# Designing a minibinder for a blue copper domain

A protein surface made mostly of loops poses an awkward chemical problem. Greasy side chains sit beside charges and exposed backbone, so a binder must cover the former while replacing the hydrogen bonds that the rest would make with water. Here the surface belonged to a blue (type 1) copper domain-containing protein from Acetobacteraceae, and the binder was a helical protein of 90 residues.

Target sequence: MSLPPMRRRELFAGAALTLAVIPAARAATARIVIDDYAFQPMELRIAAGTAVTWENRDSSPHNVVSSATPRVFRSRTMGTGEGFSFTFAEPGTYRYFCSLHPHMQAVVMVT

Starting binder: DPDEEFRELLEENLEAILENVDEEVLTSPKAVRAFFEDQEKGLRKAFKREGMEDLFREYKREFREFIRDQARLYAAYVEDRNRKKRKKAA

A model of the two together, with the target as the first chain:
């Protein structure tokens, strides 16, 4: 008996504990508030796979329109308290604006 | 020159407003007027954030005249188009 026995638990302990401690991934979420004719935050940094929800808190209607051609996303017009959600599956820089108030511009940076 | 820089930014914003008169705006004369009438408040806040609210105030009358004229032209366009659609459907 010249070798220490390799314990089965040591071979799987890290993997089993990692699997037991790492729950099934939940989809990441983030929120953008539309208020005072602005997107808040104007710059949002997220991981790929994050679902982003915009909520309009302004009395004026707003929308969310990708600046890309062709458009990557476009919401309906949102009245006060209405929202829009989009999941950013791919890394990239996603500029967008409100087409009802084109000076309202913002960006989502996805890594 | 601050005045020249402001005029260029204002002109860019006016062009952007017109570029975004699309089918969501062009539903009725009322919707057209609402779109144009809501531009001053948002734009003034945008220029305030850039420290140019005083310059915007100097051009407010000209801006309002432009907005009123565009609202009238697009509202008339939509009214005529909608009248033709009703006539065709009848």
């Amino acid at each position: 008996m010249s070798l220490p026995p390799m314990r089965r638990r040591e071979l799987f302990a890290g993997a089993a504990l990692t699997l037991a401690v790492i729950p099934a991934a939940r989809a990441a979420t983030a929120r953008i508030v539309i208020d005072d004719y602005a997107f808040q935050p104007m710059e949002l940094r997220i991981a790929a796979g994050t679902a982003v929800t915009w909520e309009n808190r302004d009395s004026s209607p707003h929308n969310v329109v990708s600046s890309a051609t062709p458009r990557v996303f476009r919401s309906r017009t949102m009245g006060t308290g209405e929202g829009f959600s989009f999941t950013f599956a791919e890394p990239g820089t996603y500029r967008y604006f409100c087409s009802l108030h084109p000076h309202m511009q913002a960006v989502v940076m996805v890594t | 020159d601050p005045d020249e820089e402001f005029r260029e930014l204002l002109e860019e914003n006016l062009e952007a407003i017109l570029e975004n008169v699309d089918e969501e705006v062009l539903t009725s004369p009322k919707a057209v007027r609402a779109f144009f009438e809501d531009q001053e408040k948002g734009l003034r806040k945008a220029f305030k954030r850039e420290g140019m609210e005083d310059l915007f105030r100097e051009y407010k009358r000209e801006f309002r005249e432009f907005i009123r004229d565009q609202a009238r032209l697009y509202a008339a366009y939509v009214e005529d188009r909608n009248r033709k659609k009703r006539k065709k459907a009848a």

All structures and changes in binding were computed, and none was checked by measurement.

In the starting model, the binder's helix 1 lay against target Ser99 and Pro102, and the following loop reached target Arg74. Helix 2 ran past target Leu100, His101, His103, Tyr37 and Asp36. A script chose the replacements, and each candidate was compared with the template, meaning the best design up to that point.

1. The p.Phe35Glu and p.Asp38Leu replacements sharply reduced predicted affinity. In helix 2, binder Phe35 had rested on target Leu100, while binder Asp38 hydrogen-bonded to target Tyr37, Ser60 and His101. The candidate could not be placed reliably, plausibly because a charge now faced a greasy residue and a hydrocarbon faced polar ones. The starting design remained the template.

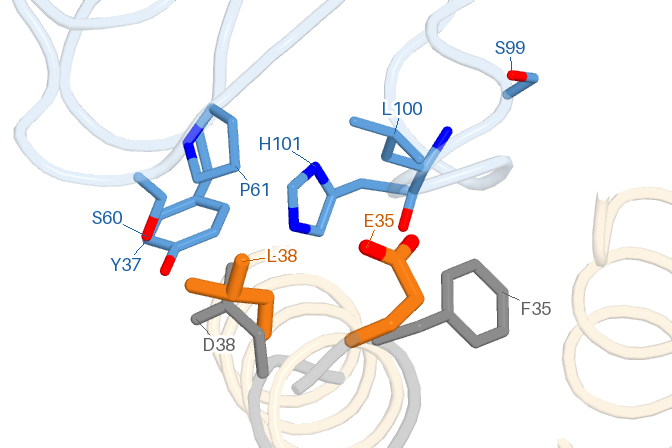
Binder p.Phe35Glu and p.Asp38Leu on the template's pose, with old side chains gray, new ones orange, and target residues including Tyr37, Leu100 and His101 blue. Here and below, any dashes link polar atoms that lie close in one sampled model; the description keeps to bonds found in a majority of the models.

2. Binding after p.Asp38Gly and p.Arg49Gln was predicted to be much weaker. Glycine removed the hydrogen-bonding carboxylate of binder Asp38, and glutamine shortened the side chain with which binder Arg49 had reached the backbone of target Asp36 and Tyr37. No dependable complex emerged, and either loss could have been responsible.

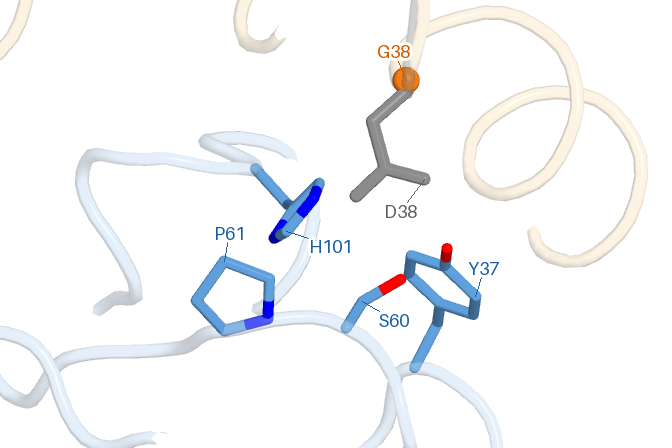
Binder p.Asp38Gly on the template's pose, near target Tyr37, Ser60 and His101.

3. Assessed against the target, the p.Glu24Gln and p.Asp38Gly candidate was expected to bind far less strongly than the template. In the binder's loop, Glu24 had formed a salt bridge with target Arg74 and a hydrogen bond with target Thr77. Neutral glutamine only brushed that area, and the glycine merely grazed target His101, so separate polar attachments faded together.

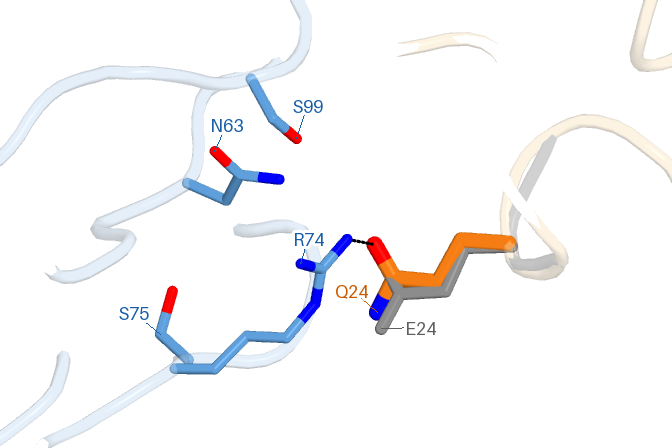
Binder p.Glu24Gln near target Asn63, Arg74 and Ser99, with the template overlaid on the new pose.

4. Together, p.Ala16Trp and p.Lys41Met were a large loss for predicted binding. Binder Ala16, in helix 1, had sat against target Pro102, and binder Lys41 had lain along target Tyr37. The model gave no trustworthy arrangement. Tryptophan may have been too bulky for the alanine's space, though its effect was not isolated.

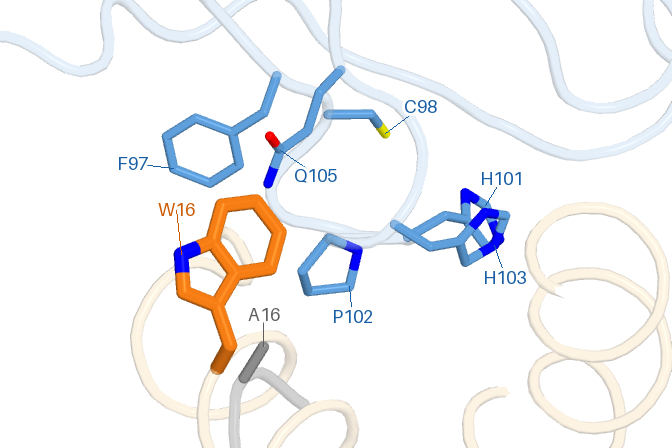
Binder p.Ala16Trp on the template's pose, near target Phe97, Pro102 and His103.

5. The p.Phe35Trp and p.Ala46Val replacements greatly lowered computed affinity. Binder Phe35 and Ala46 had touched target Leu100 and His103, respectively. Both new side chains were hydrophobic but larger, and branched valine also suits a helix less well than alanine. With the candidate's placement uncertain, these remained only possible explanations.

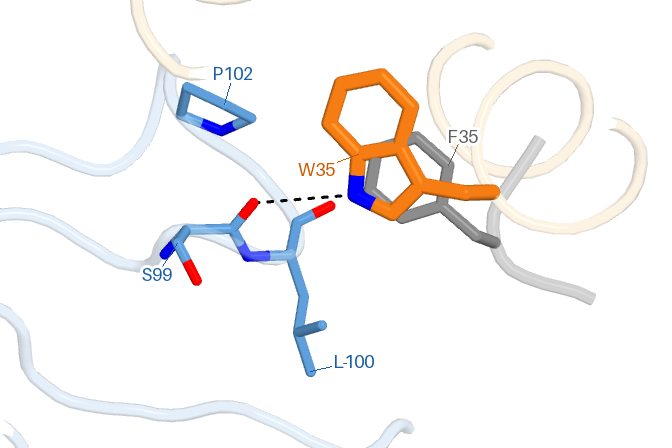
Binder p.Phe35Trp beside target Ser99, Leu100 and Pro102.

6. Modelled binding after p.Ala16Arg and p.Asp38Glu was far weaker, and no reliable pose was found. Arginine put a long, charged chain where the binder's alanine had met target Pro102. Glutamate kept the charge of binder Asp38, but its extra carbon may have misaligned the hydrogen bonds to target Tyr37, Ser60 and His101.

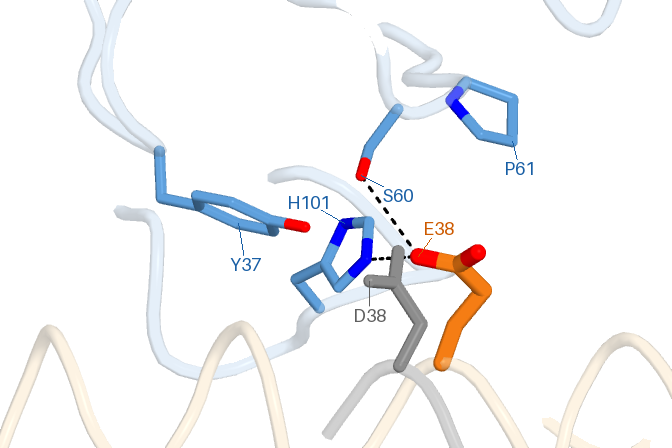
Binder p.Asp38Glu beside target Tyr37, Ser60 and His101.

7. The candidate carrying p.Glu24Tyr and p.Phe35Tyr was predicted to bind much less strongly than the template. The binder shifted, although its Tyr35 still leaned on target Leu100. Binder Tyr24 only skimmed target Arg74 and Thr77, so losing the glutamate's salt bridge and hydrogen bond was a plausible cause.

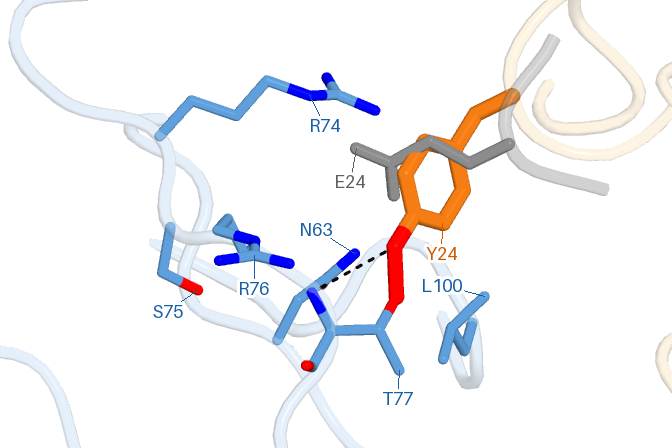
Binder p.Glu24Tyr with target Asn63, Arg74 and Thr77.

8. Combining p.Asn20Trp and p.Gly42Gln was a heavy loss for computed binding. Binder Asn20, in helix 1, had nestled against target Ser99 and Pro102, while binder Gly42, in helix 2, lay just within reach of target Tyr37 and His103. No convincing complex formed, perhaps because the added bulk held the helices away.

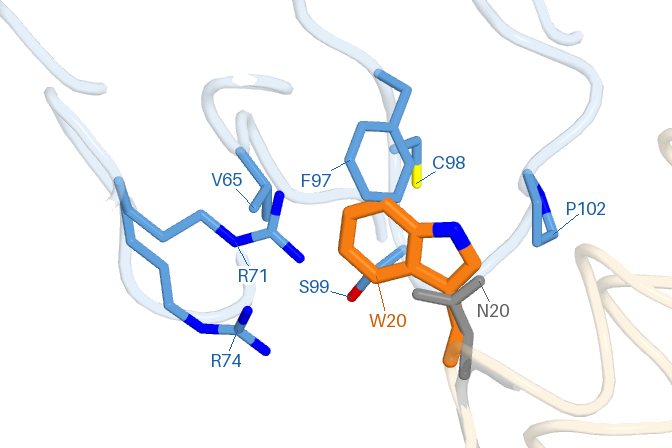
Binder p.Asn20Trp on the template's pose, near target Phe97, Ser99 and Pro102.

9. The p.Asn20Asp and p.Lys45Arg replacements strongly reduced predicted affinity. Binder Asp20 gained a salt bridge to target Arg74 and a hydrogen bond to target Ser99, and binder Arg45 preserved the bridge to target Asp36. However, the binder moved, bringing its Ile17 and Val21 onto target Leu100. Its Ala16, Asp22 and Glu24 lost their respective links to target Pro102, Arg74 and Thr77. The new contacts apparently did not repay that rearrangement.

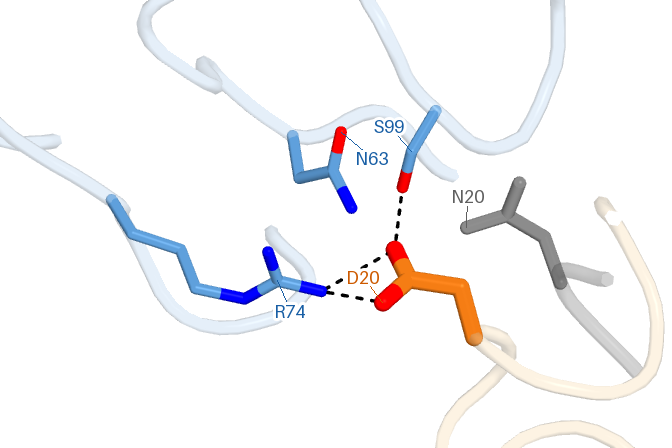
Binder p.Asn20Asp near target Asn63, Arg74 and Ser99, with the template overlaid on the new pose.

10. Binding after p.Ala46His and p.Phe63Leu was predicted to be stronger. Binder His46 met target His103 as the alanine had, possibly offering it a broader surface, while binder Leu43 eased away from that residue. Binder position 63, in helix 3, had no lasting target contact before or after, although an effect through the fold was possible. Both replacements entered the template.

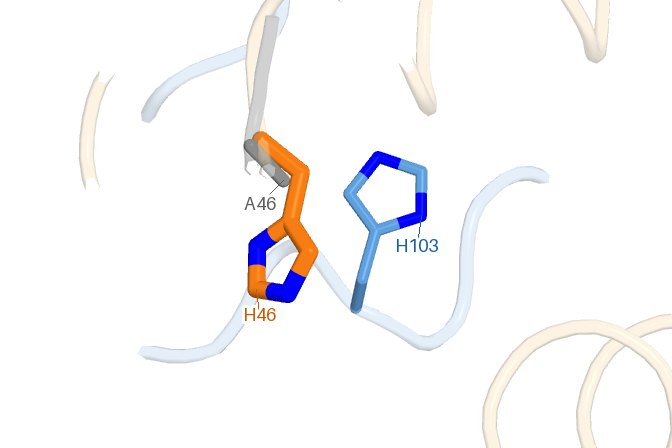
Binder p.Ala46His beside target His103.

11. With p.Ala16His and p.Glu24Val, the candidate was expected to bind far less strongly than the new template. Valine could not reproduce the hydrogen bond from binder Glu24 to target Thr77, and histidine may have crowded target Pro102. The model could not position this binder with any certainty.

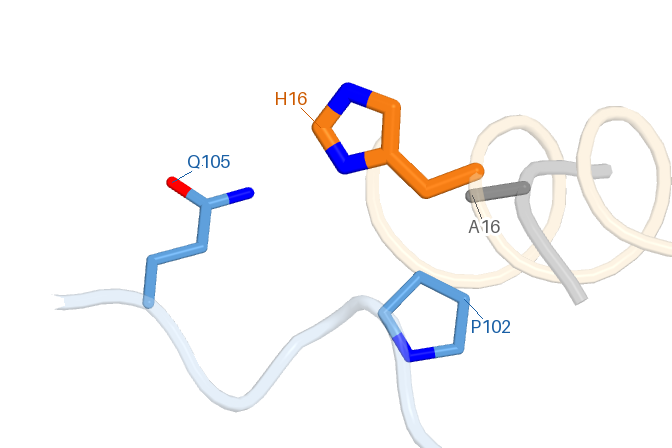
Binder p.Ala16His with target Pro102 and Gln105.

12. The pairing of p.Ala16Phe and p.Gly42Leu was a major loss for predicted binding. Binder Ala16 had touched target Pro102, and the backbone of binder Gly42 had hydrogen-bonded to target His103. Such close approaches probably left little room for large side chains, but there was no credible pose to confirm this.

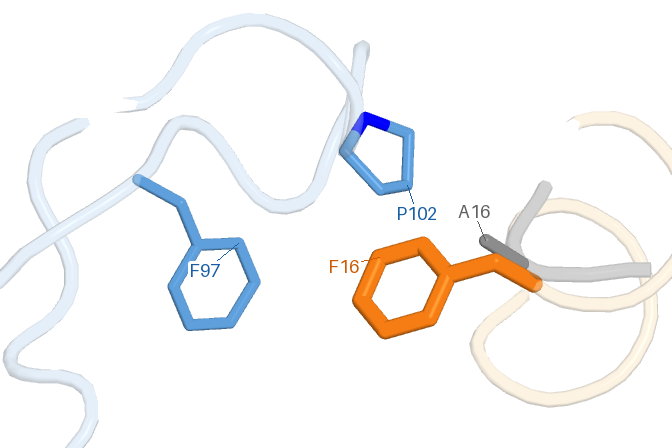
Binder p.Ala16Phe on the template's pose, near target Phe97 and Pro102.

13. The p.Ala16Val and p.Leu43Ala replacements cut computed affinity severely and left the placement unresolved. Even valine may have fitted poorly against target Pro102. Binder Leu43 had made only glancing contact with target His103, but trimming it could also have loosened the binder's own core.

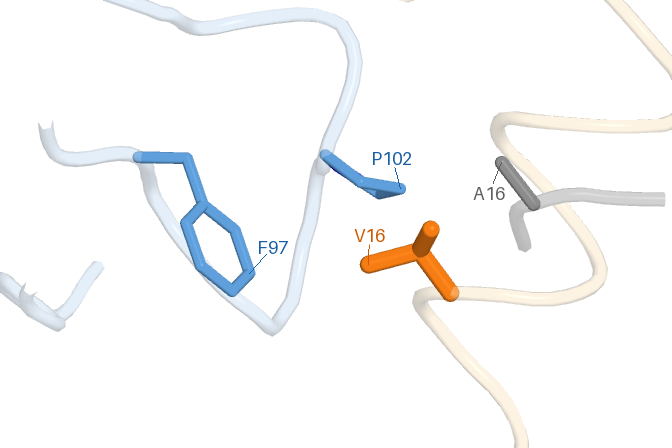
Binder p.Ala16Val with target Phe97 and Pro102.

14. Predicted binding after p.Asn13Gln and p.His46Gln was much weaker. Binder Gln13, in helix 1, pressed closer to target His103 than the asparagine had, while binder Gln46 nearly let go of it. The pose shifted and made other contacts, but binder Ala16 left target Pro102, binder Glu24 lost its bond to target Thr77, and binder Asp38 no longer rested against target Tyr37. The ring of binder His46 may have helped maintain the alignment.

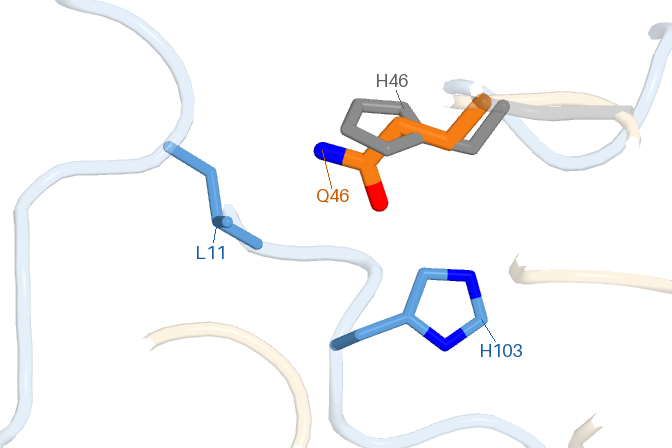
Binder p.His46Gln near target Leu11 and His103, with the template overlaid on the new pose.

15. The p.Glu24Asp and p.Val25Tyr candidate was modelled as binding less strongly than the template. In the loop, binder Val25 had scarcely reached target Leu100, whereas tyrosine settled against target Pro61 and Thr77. The shorter binder Asp24, however, lost the hydrogen bond to target Thr77, and binder Gly42 lost its backbone bond to target His103. The extra packing seemingly fell short of compensating.

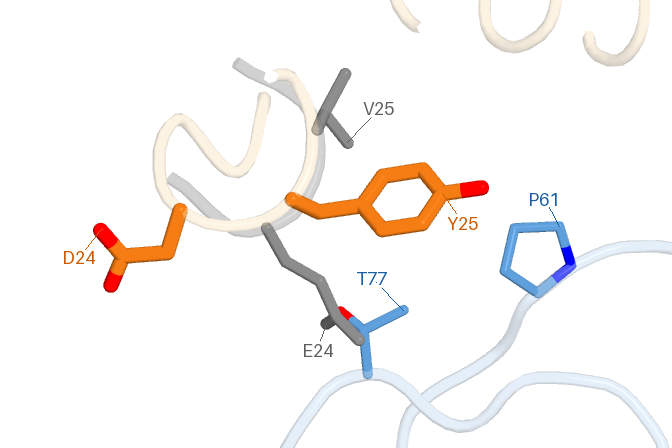
Binder p.Glu24Asp and p.Val25Tyr near target Pro61 and Thr77, with the template overlaid on the new pose.

16. Introducing p.Asn20Gln and p.Lys41Asp was a steep loss for computed binding. Binder Asn20 had contacted target Ser99, and binder Lys41 had flanked target Tyr37. Aspartate lacks lysine's long hydrocarbon stem and may have been repelled by nearby target Asp36. The complex was too uncertain to show what either replacement did.

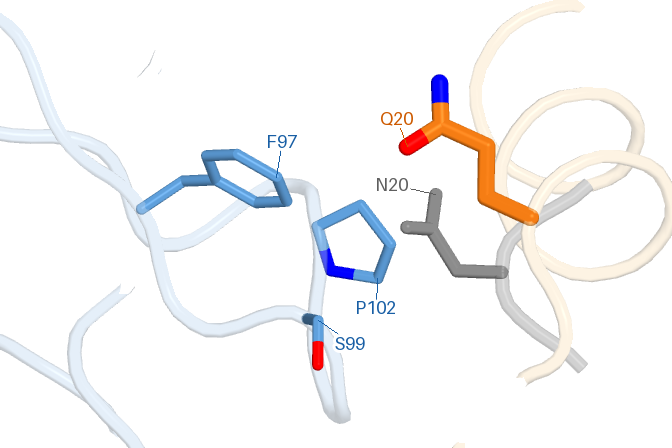
Binder p.Asn20Gln on the template's pose, near target Phe97, Ser99 and Pro102.

17. The p.Ala16Phe and p.Arg49Phe replacements greatly reduced expected affinity, leaving no well-defined pose. In this template, binder Arg49 had formed a salt bridge with target Asp36 and hydrogen bonds to the backbone of target Asp36 and Tyr37. Phenylalanine could supply neither, and at binder position 16 it again added bulk opposite target Pro102.

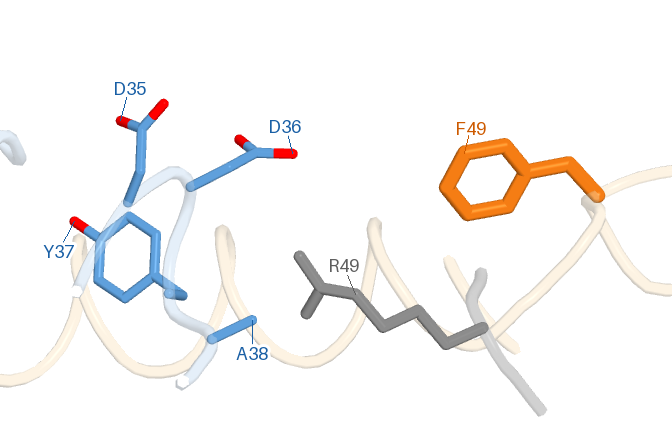
Binder p.Arg49Phe on the template's pose, near target Asp35, Asp36 and Tyr37.

18. Binding after p.Asp1Ser and p.Gly42Ser was computed to be stronger. Binder Ser42 kept the backbone hydrogen bond to target His103, added a side-chain bond to it, and fitted against target Tyr37 and His101. Binder Leu43 also regained its contact with target His103. Binder position 1 had no persistent target contact in either form, making Ser42 the likelier contributor, although it was not tested alone. Both replacements were carried forward.

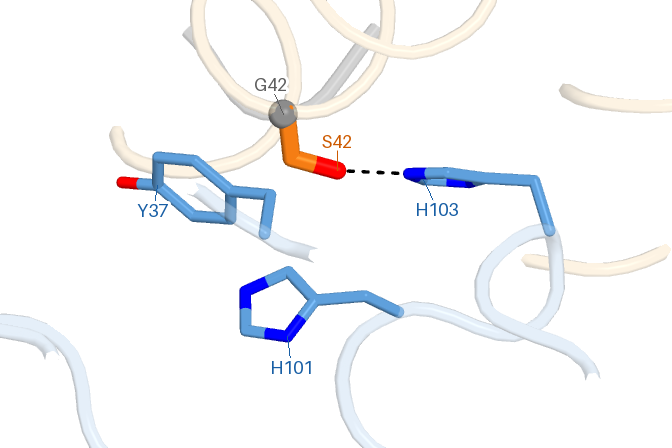
Binder p.Gly42Ser among target Tyr37, His101 and His103.

19. The candidate with p.Phe35Leu and p.Lys45Ala was predicted to bind less strongly than the updated template. Binder Leu35 still covered target Leu100, and binder Ala45 touched target Tyr37, but the lysine's salt bridge to target Asp36 was gone. Binder Asn20 moved from target Ser99 and Pro102 to target Arg71 and Phe97, and binder Asn13 bonded to the backbone of target His103. The missing charge pair or the smaller hydrophobic side chain may have outweighed those additions.

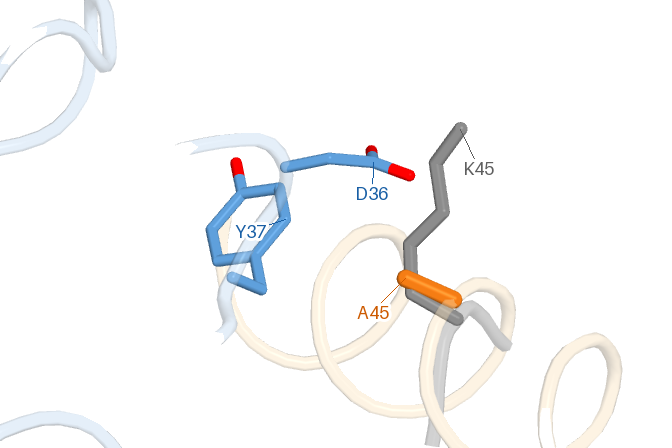
Binder p.Lys45Ala beside target Asp36 and Tyr37.

The best design overall was candidate 18, which carried p.Asp1Ser, p.Gly42Ser, p.Ala46His and p.Phe63Leu. It was predicted to bind better than the starting design, and its interface was modelled with confidence.

Final binder: SPDEEFRELLEENLEAILENVDEEVLTSPKAVRAFFEDQEKSLRKHFKREGMEDLFREYKRELREFIRDQARLYAAYVEDRNRKKRKKAA

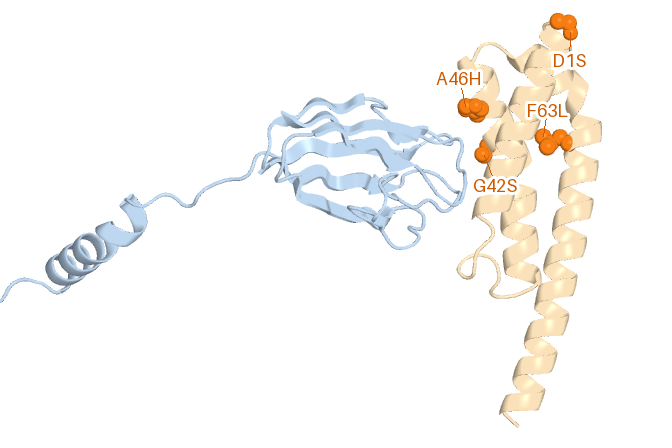
The final complex, with the target pale blue, the binder pale orange, and side chains that differ from the start as orange spheres.

Because replacements came in pairs, the target's preferences at single positions remained inferences. The predictions favored an interface carried by binder helix 2, with Phe35 against target Leu100, Gln39 bonded to that residue's backbone, and a short carboxylate, Asp38, engaging target Tyr37, Ser60 and His101. Long, positive side chains at binder positions 41, 45 and 49 suited target Asp36 and Tyr37. Both improvements included a change facing target His103, where the favored binder offered a small hydroxyl at position 42 and a histidine ring at 46, alongside its Leu43.

Elsewhere, the predictions favored a small binder Ala16 against target Pro102, binder Asn20 beside target Ser99, and the acidic binder residues Asp22 and Glu24 near target Arg74. They argued against enlarging binder position 16, putting long side chains at 42, altering Asn20, Glu24, Phe35 or Asp38, and trading established salt bridges or hydrogen bonds for hydrophobic bulk.